Scientist: The target is the Ribonuclease P protein component from Bacteroidia: MIQIRHTFPPEERLKGVREISGLFTAGQSFLVYPVKVVWMLTDSHQTVPVRAAFSVSKKNFKKAVHRNLLKRRMKEAYRLQKHQLVMAAGEKKMICMFVYIAKEELPYPVIEKSLITATSRLGRNLKQATLK

The starting nanobody, numbered sequentially along its chain, is: QVQLVESGGGSAQPGGSLRLSCAVSGSNFDDLPMGWFRQAPGKQRELVARIIEVVDMINYADSVKGRFTISRDNGWNTVYLQSNSLKPEDSAVYYCNVRVSFFSSGKFYNYWGQGTQVTVSS

Backbone model:
Amino acid sequence: MIQIRHTFPPEERLKGVREISGLFTAGQSFLVYPVKVVWMLTDSHQTVPVRAAFSVSKKNFKKAVHRNLLKRRMKEAYRLQKHQLVMAAGEKKMICMFVYIAKEELPYPVIEKSLITATSRLGRNLKQATLK
Amino acid sequence: QVQLVESGGGSAQPGGSLRLSCAVSGSNFDDLPMGWFRQAPGKQRELVARIIEVVDMINYADSVKGRFTISRDNGWNTVYLQSNSLKPEDSAVYYCNVRVSFFSSGKFYNYWGQGTQVTVSS
């Protein structure tokens, strides 16, 4: 048995300005406190089923060190859960963003539980989207 | 529960400037797209500028790049559009916009102000 590393390589990172703008203006969203998820299907030529980005509200966290800590916590939790999204996507392509919206710095176990639930819900949303 | 109040429209000479303001009330909006659209008579409403502060993104229509600047105040409750080097083709009703997503279904609504007229003489 080969242990697969839970990585987050550059091709899985959502970076494009136009794609992120489209995500927030035409995408769908849901909340699994403390994380808001925004997502949509895409017809891009991405080589991976899912590209993801992570953000933290500047209004709630003015210092970059705190925002970066929260982003790292979300990324770590995502890396451990993303396999579920890849399996649910099949031939579909998705972009998504995880936005931390709580006003306080919450511990990793709380953030991890949110990401577990959020990725599970994203997987179900992906399956539902194919019915159209 | 979201309310948007626009101000700062009016008349200008070509090459002039106007500063549009949009006061937004309600809950926290720093993770929501906010911006300005405009509609000239007989034309569809078009995006002018949008800011999504939580991801540090600003988008401009090609027709206004370099002339218009969107910004927010320190309180994040007011959005501005500084409109410089105005042209007659910039004449339109300008609308402030915020997009709000709902948790349970992925549905969203766009909230619009009532509009403020910008008229640039030819």
């Amino acid at each position: 048995m080969i242990q697969i590393r839970h990585t987050f390589p550059p091709e899985e990172r959502l970076k494009g300005v136009r794609e992120i703008s489209g995500l927030f203006t035409a995408g769908q969203s849901f909340l699994v406190y403390p994380v808001k998820v925004v997502w949509m299907l895409t017809d891009s030529h991405q080589t991976v089923p899912v590209r993801a980005a992570f953000s933290v509200s500047k209004k709630n966290f003015k210092k970059a060190v705190h925002r970066n800590l929260l982003k790292r916590r979300m990324k770590e939790a995502y890396r451990l859960q993303k396999h579920q999204l890849v399996m649910a996507a099949g031939e579909k392509k998705m972009i998504c963003m995880f936005v931390y919206i709580a006003k306080e710095e919450l511990p990793y176990p709380v953030i991890e539980k949110s990401l577990i639930t959020a990725t599970s819900r994203l997987g179900r949303n992906l399956k539902q989207a194919t019915l159209k | 529960q979201v309310q948007l109040v626009e101000s700062g429209g009016g008349s200008a000479q070509p090459g002039g400037s106007l500063r549009l303001s949009c006061a937004v009330s309600g809950s926290n909006f720093d993770d929501l797209p906010m911006g300005w659209f405009r509609q000239a008579p007989g034309k569809q409403r078009e995006l002018v500028a949008r800011i999504i502060e939580v991801v540090d993104m600003i988008n401009y229509a090609d027709s206004v790049k370099g002339r218009f600047t969107i910004s927010r105040d320190n309180g994040w409750n007011t959005v501005y559009l500084q409109s410089n080097s105005l042209k007659p083709e910039d004449s339109a009703v300008y609308y402030c916009n915020v997009r709000v997503s709902f948790f349970s279904s992925g549905k969203f609504y766009n909230y619009w102000g009532q509009g403020t007229q910008v008229t640039v003489s030819s």

Colleague: All structures and outcomes here are model predictions, so experiments might show different binding effects.

Scientist: The first step swaps R50Y in the binder's CDR2 and G106I in CDR3. What happens?

Colleague: Neither old residue has known partners, since the starting design has no reliable placement. The predicted effect is negative. The variant is unplaced too, so contacts can't explain why. The start remains our template, the best design so far.

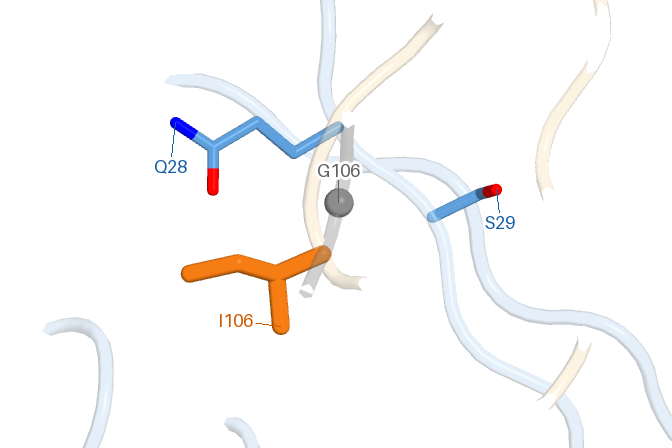
G106I near target Q28 and S29, with the old side chain gray, the new one orange and target residues blue. Dashes in these pictures mark polar contacts in a single prediction; the discussion ignores those that don't recur across predictions.

Scientist: What about V55I in CDR2 with F103L in CDR3?

Colleague: Again, the old contacts are unknown. The predicted effect is neutral. Both swaps keep hydrophobic side chains, the binder still finds no clear position, and the template stays.

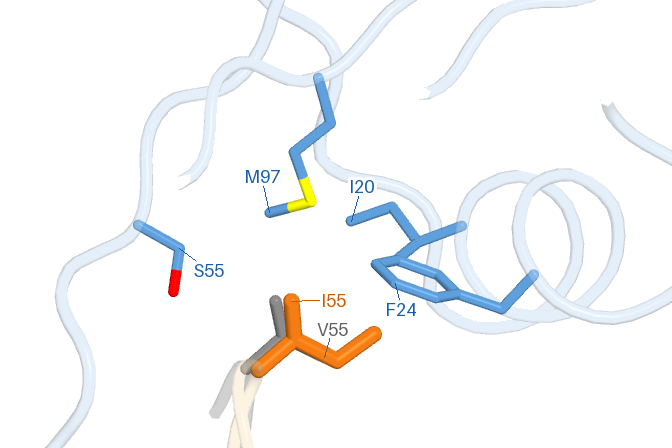
V55I with target I20, F24, S55 and M97.

Scientist: And V55I paired with R99V in CDR3?

Colleague: From that same unplaced template, the modelled interface improves. A pose emerges, with binder I55 against target F24, S55, M97 and V99, a mostly hydrophobic patch, and binder V99 against target T25. V55I didn't achieve this with F103L, so losing a long, positive arginine beside this basic target may matter, though neither swap is isolated. Both enter the template.

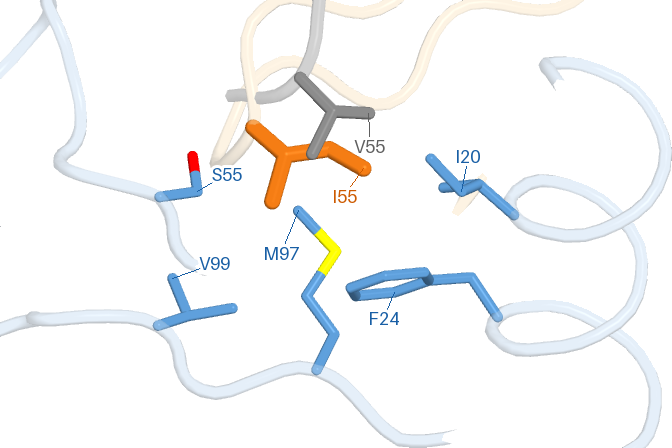
V55I with target I20, F24, S55, M97 and V99.

Scientist: Binder I55 now rests on that patch. What does I55K do?

Colleague: The modelled interface deteriorates, and the pose becomes uncertain. Lysine probably pays to bury its charge among nonpolar side chains. We keep isoleucine.

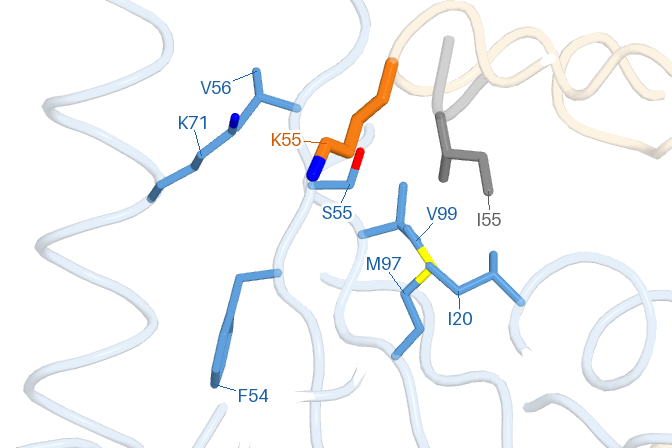
I55K with target I20, F54, S55, V56, K71, M97 and V99.

Scientist: How about I55Y with S101Y in CDR3?

Colleague: Binder I55 occupies the patch, while S101 only grazes target S29. The predicted effect is strongly negative, with no dependable placement left. Either ring could crowd the interface, and the pair can't tell us which. The template stays.

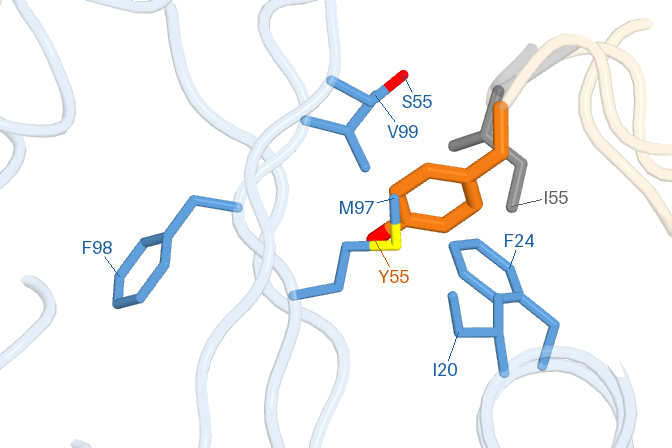
I55Y laid onto the earlier pose, with target I20, F24, S55, M97, F98 and V99.

Scientist: Suppose I55V alone shortens the side chain touching target F24, S55, M97 and V99.

Colleague: The modelled interface holds about level. Valine meets target I20 and M97, and contacts shift elsewhere. Binder D31 loses its salt bridge to target K36, binder M57 leaves target S21, and binder D56 trades a hydrogen bond to target K58's backbone for a salt bridge with that lysine. Binder I52 and F103 pick up target S21 and L31, respectively. Either small, branched side chain seems to fit, and the template retains I55.

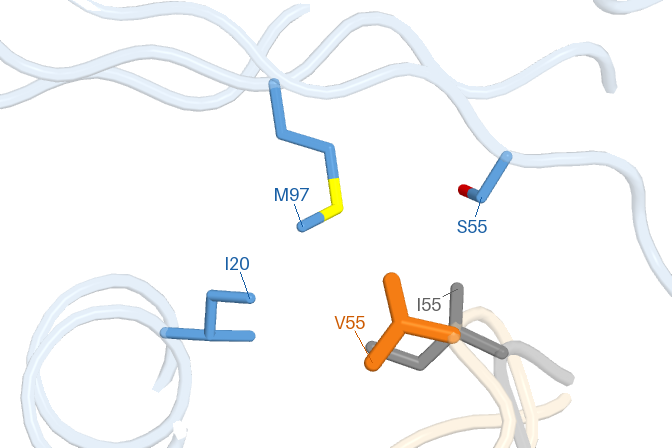
I55V with target I20, S55 and M97, the old binder laid onto the new pose.

Scientist: What comes of I55F with S101R?

Colleague: These replace the isoleucine on the patch and the serine brushing target S29. The modelled interface deteriorates sharply, and the binder has no settled position. A ring may be too bulky at 55, but arginine's share is unknown here. Neither is adopted.

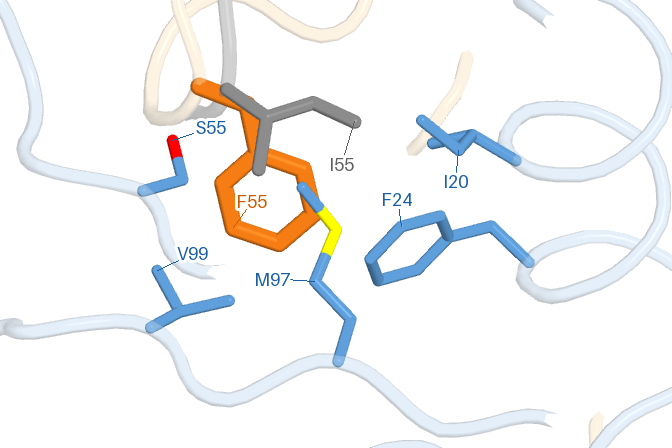
I55F with target I20, F24, S55, M97 and V99.

Scientist: Next is D31S in CDR1 with V99S.

Colleague: Binder D31 pairs with target K36, and binder V99 leans on target T25. The predicted effect is roughly nil. S31 only skims target K36, and S99 skims target F24 and T25. Neither original contact looks essential, which suggests that removing arginine at 99 mattered more than adding valine. The template is unchanged.

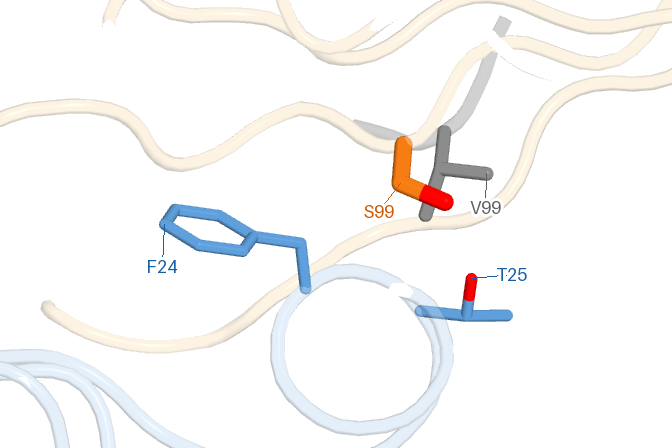
V99S with target F24 and T25.

Scientist: And D30R in CDR1 with I55V?

Colleague: Binder D30 forms a salt bridge with target K59, and I55 sits on the patch. Here the predicted effect is negative, and the pose is no longer reliable. Since I55V alone is neutral, D30R is the likelier cause, perhaps because arginine repels the lysine that aspartate attracts. We keep the template.

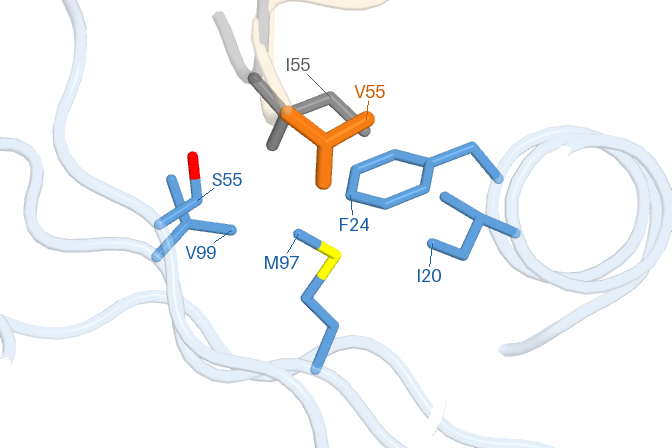
I55V laid onto the earlier pose, with target I20, F24, S55, M97 and V99.

Scientist: What does M57T do in CDR2?

Colleague: Binder M57 lies along target V17, I20 and S21, on a helix. With this swap the modelled interface deteriorates and the placement becomes doubtful. Threonine is probably too short and polar to cover that surface, so methionine stays.

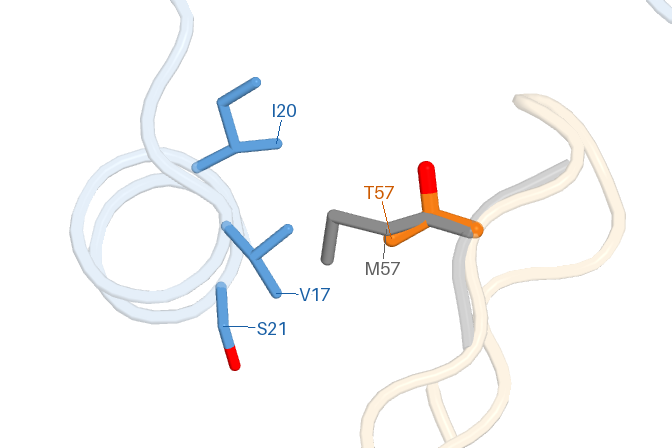
M57T laid onto the earlier pose, with target V17, I20 and S21.

Scientist: How does I55L fare with D56L?

Colleague: Next to I55 on its patch, binder D56 touches target K58 and hydrogen-bonds to its backbone. The predicted effect is negative, leaving no trustworthy pose. Leucine's side chain can't make that bond at 56, and its different branching may fit poorly at 55. Either could be responsible, and both are dropped.

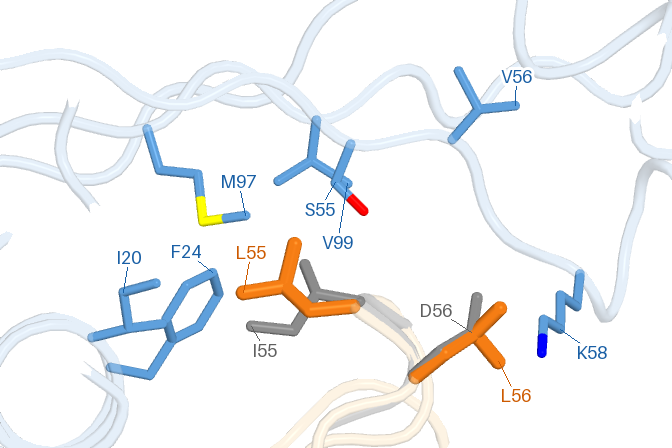
I55L and D56L laid onto the earlier pose, with target I20, F24, S55, V56, K58, M97 and V99.

Scientist: Then comes V54L in CDR2 with G106E.

Colleague: Both old residues make only glancing contact, V54 with target F24, S55, V56, S57 and V99, and G106 with target G27, Q28 and S29. The modelled interface improves greatly. Binder L54 settles against target V99. Binder E106 makes a backbone-to-backbone hydrogen bond with target S29, lies against S29 and F30, and forms a salt bridge with R121.

Elsewhere, binder R50 hydrogen-bonds to target T25 and binder D62 pairs with target R18, while D31's bridge to target K36 goes. Fuller packing and an anchor on the target's strand could both help. The two swaps join the template with shared credit.

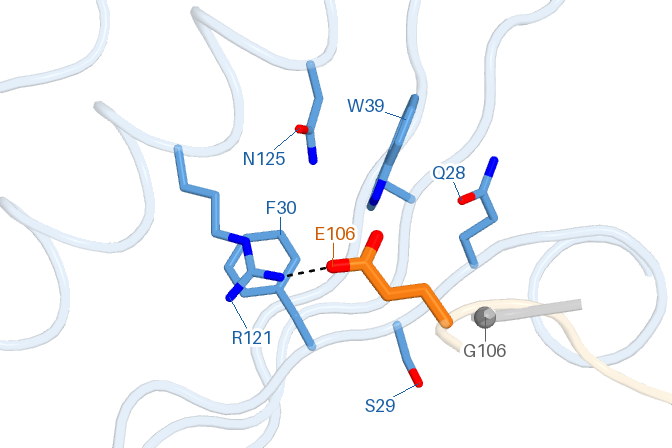
G106E with target Q28, S29, F30, W39, R121 and N125.

Scientist: What about P33V in CDR1 with F108P in CDR3?

Colleague: Binder P33 touches target F24, and binder F108 spans target F24, G27, S29 and V38. The predicted effect is positive. V33 retains target F24, while P108 sits against target A26. Binder D31 regains its bridge, but the new R50 and D62 bonds go, as does E106's packing against target S29. The contacts don't readily explain the gain, though proline might steady the loop. Both swaps are carried forward.

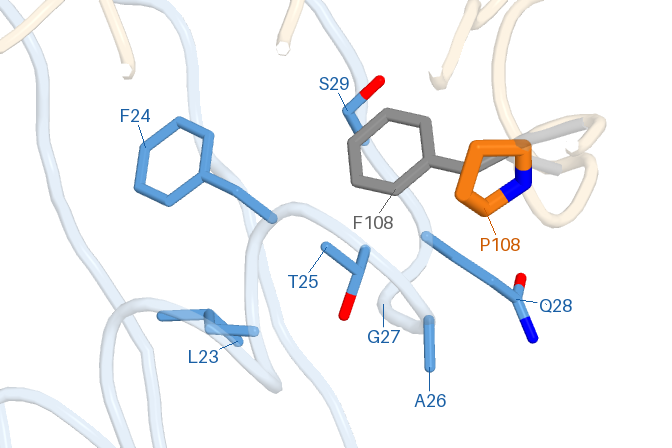
F108P with target L23, F24, T25, A26, G27, Q28 and S29.

Scientist: And S101R alone, replacing the serine that just brushes target S29?

Colleague: The modelled interface improves. Arginine hydrogen-bonds to target S29 and to the backbone of target F24 and G27, probably reaching carbonyls at the helix's end that serine can't. Binder D30 gains a bridge to target K36, E106 returns to target S29, and P108 adds target G27. This points toward phenylalanine as the trouble in the earlier I55F pair, though the template has since changed. R101 is kept.

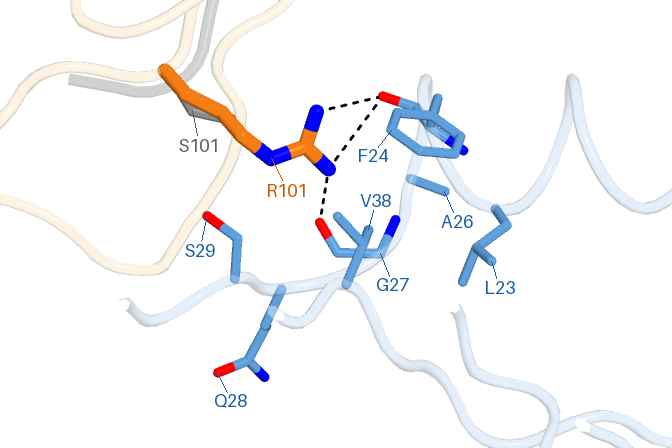
S101R with target L23, F24, A26, G27, Q28, S29 and V38.

Scientist: Binder P108 rests against target A26 and G27. What follows from P108R?

Colleague: The predicted effect is heavily negative. Yet R108 contacts target F24 and T25 and hydrogen-bonds to the backbone of F24 and G27, while binder V33 and R50 gain contacts with target T25 and S21, respectively. Binder R101 already uses that backbone, so two positive side chains may be crowding one site. Proline stays.

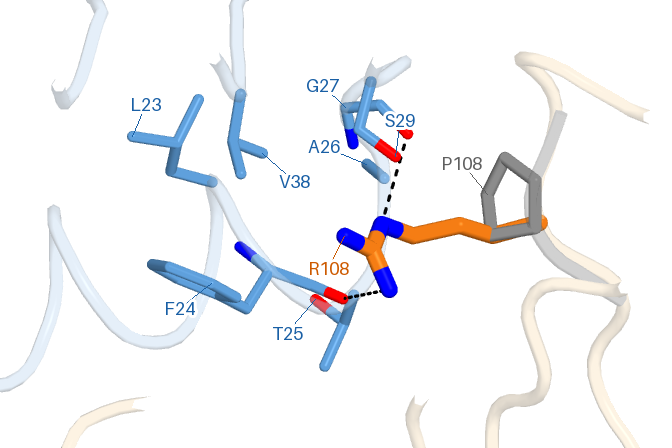
P108R with target L23, F24, T25, A26, G27, S29 and V38.

Scientist: What happens with I52S and D56Q in CDR2?

Colleague: Binder I52 presses against target F24, and D56 holds target K58 and its backbone. The modelled interface deteriorates severely. S52 makes no lasting contact, and Q56 bonds to the backbone of target V56 instead. Binder L54 gains target S55 and S57, but binder I55 loses target S55 and V99, and M57 loses target I20. The loop seems to slip across the patch, though the blame can't be divided. The template stands.

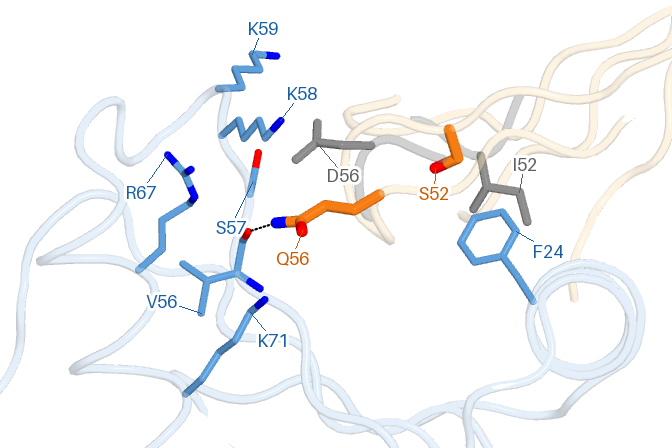
D56Q and I52S with target F24, V56, S57, K58, K59, R67 and K71.

Scientist: Which design is best overall?

Colleague: The one carrying P33V, V54L, V55I, R99V, S101R, G106E and F108P. Its modelled interface is confident and greatly improved over the start: QVQLVESGGGSAQPGGSLRLSCAVSGSNFDDLVMGWFRQAPGKQRELVARIIELIDMINYADSVKGRFTISRDNGWNTVYLQSNSLKPEDSAVYYCNVVVRFFSSEKPYNYWGQGTQVTVSS

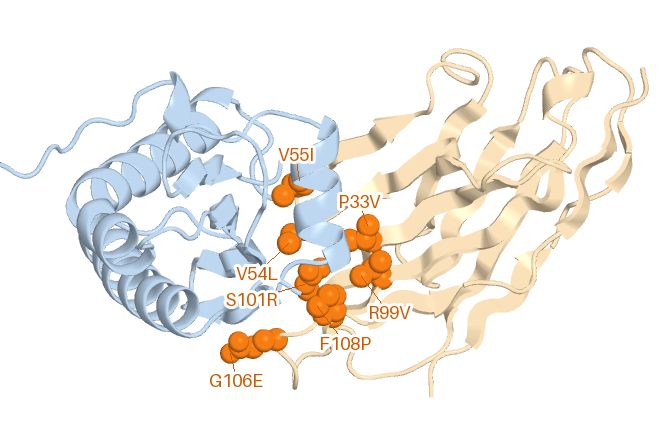
The final complex, target pale blue and binder pale orange, with side chains that differ from the start as orange spheres.

Scientist: So what does this target want from a binder?

Colleague: The predictions favor hydrophobic cover around target F24, M97 and V99, supplied by binder V33, I52, L54 and a compact, branched residue at 55, either isoleucine or valine. Binder M57 extends that cover to target I20 and S21, and position 99 tolerates valine or serine beside target T25.

Around this core, they favor arginine at 101 for the backbone of target F24 and G27, glutamate at 106 for target S29 and R121, and proline at 108 against target A26 and G27. Aspartates at 30 and 56 suit the target's K36 and K58.

Avoid lysine at 55, threonine at 57 and arginine at 108 alongside R101. Paired swaps also caution, less firmly, against rings at 55, arginine at 30 or 99, and giving up I52 or D56.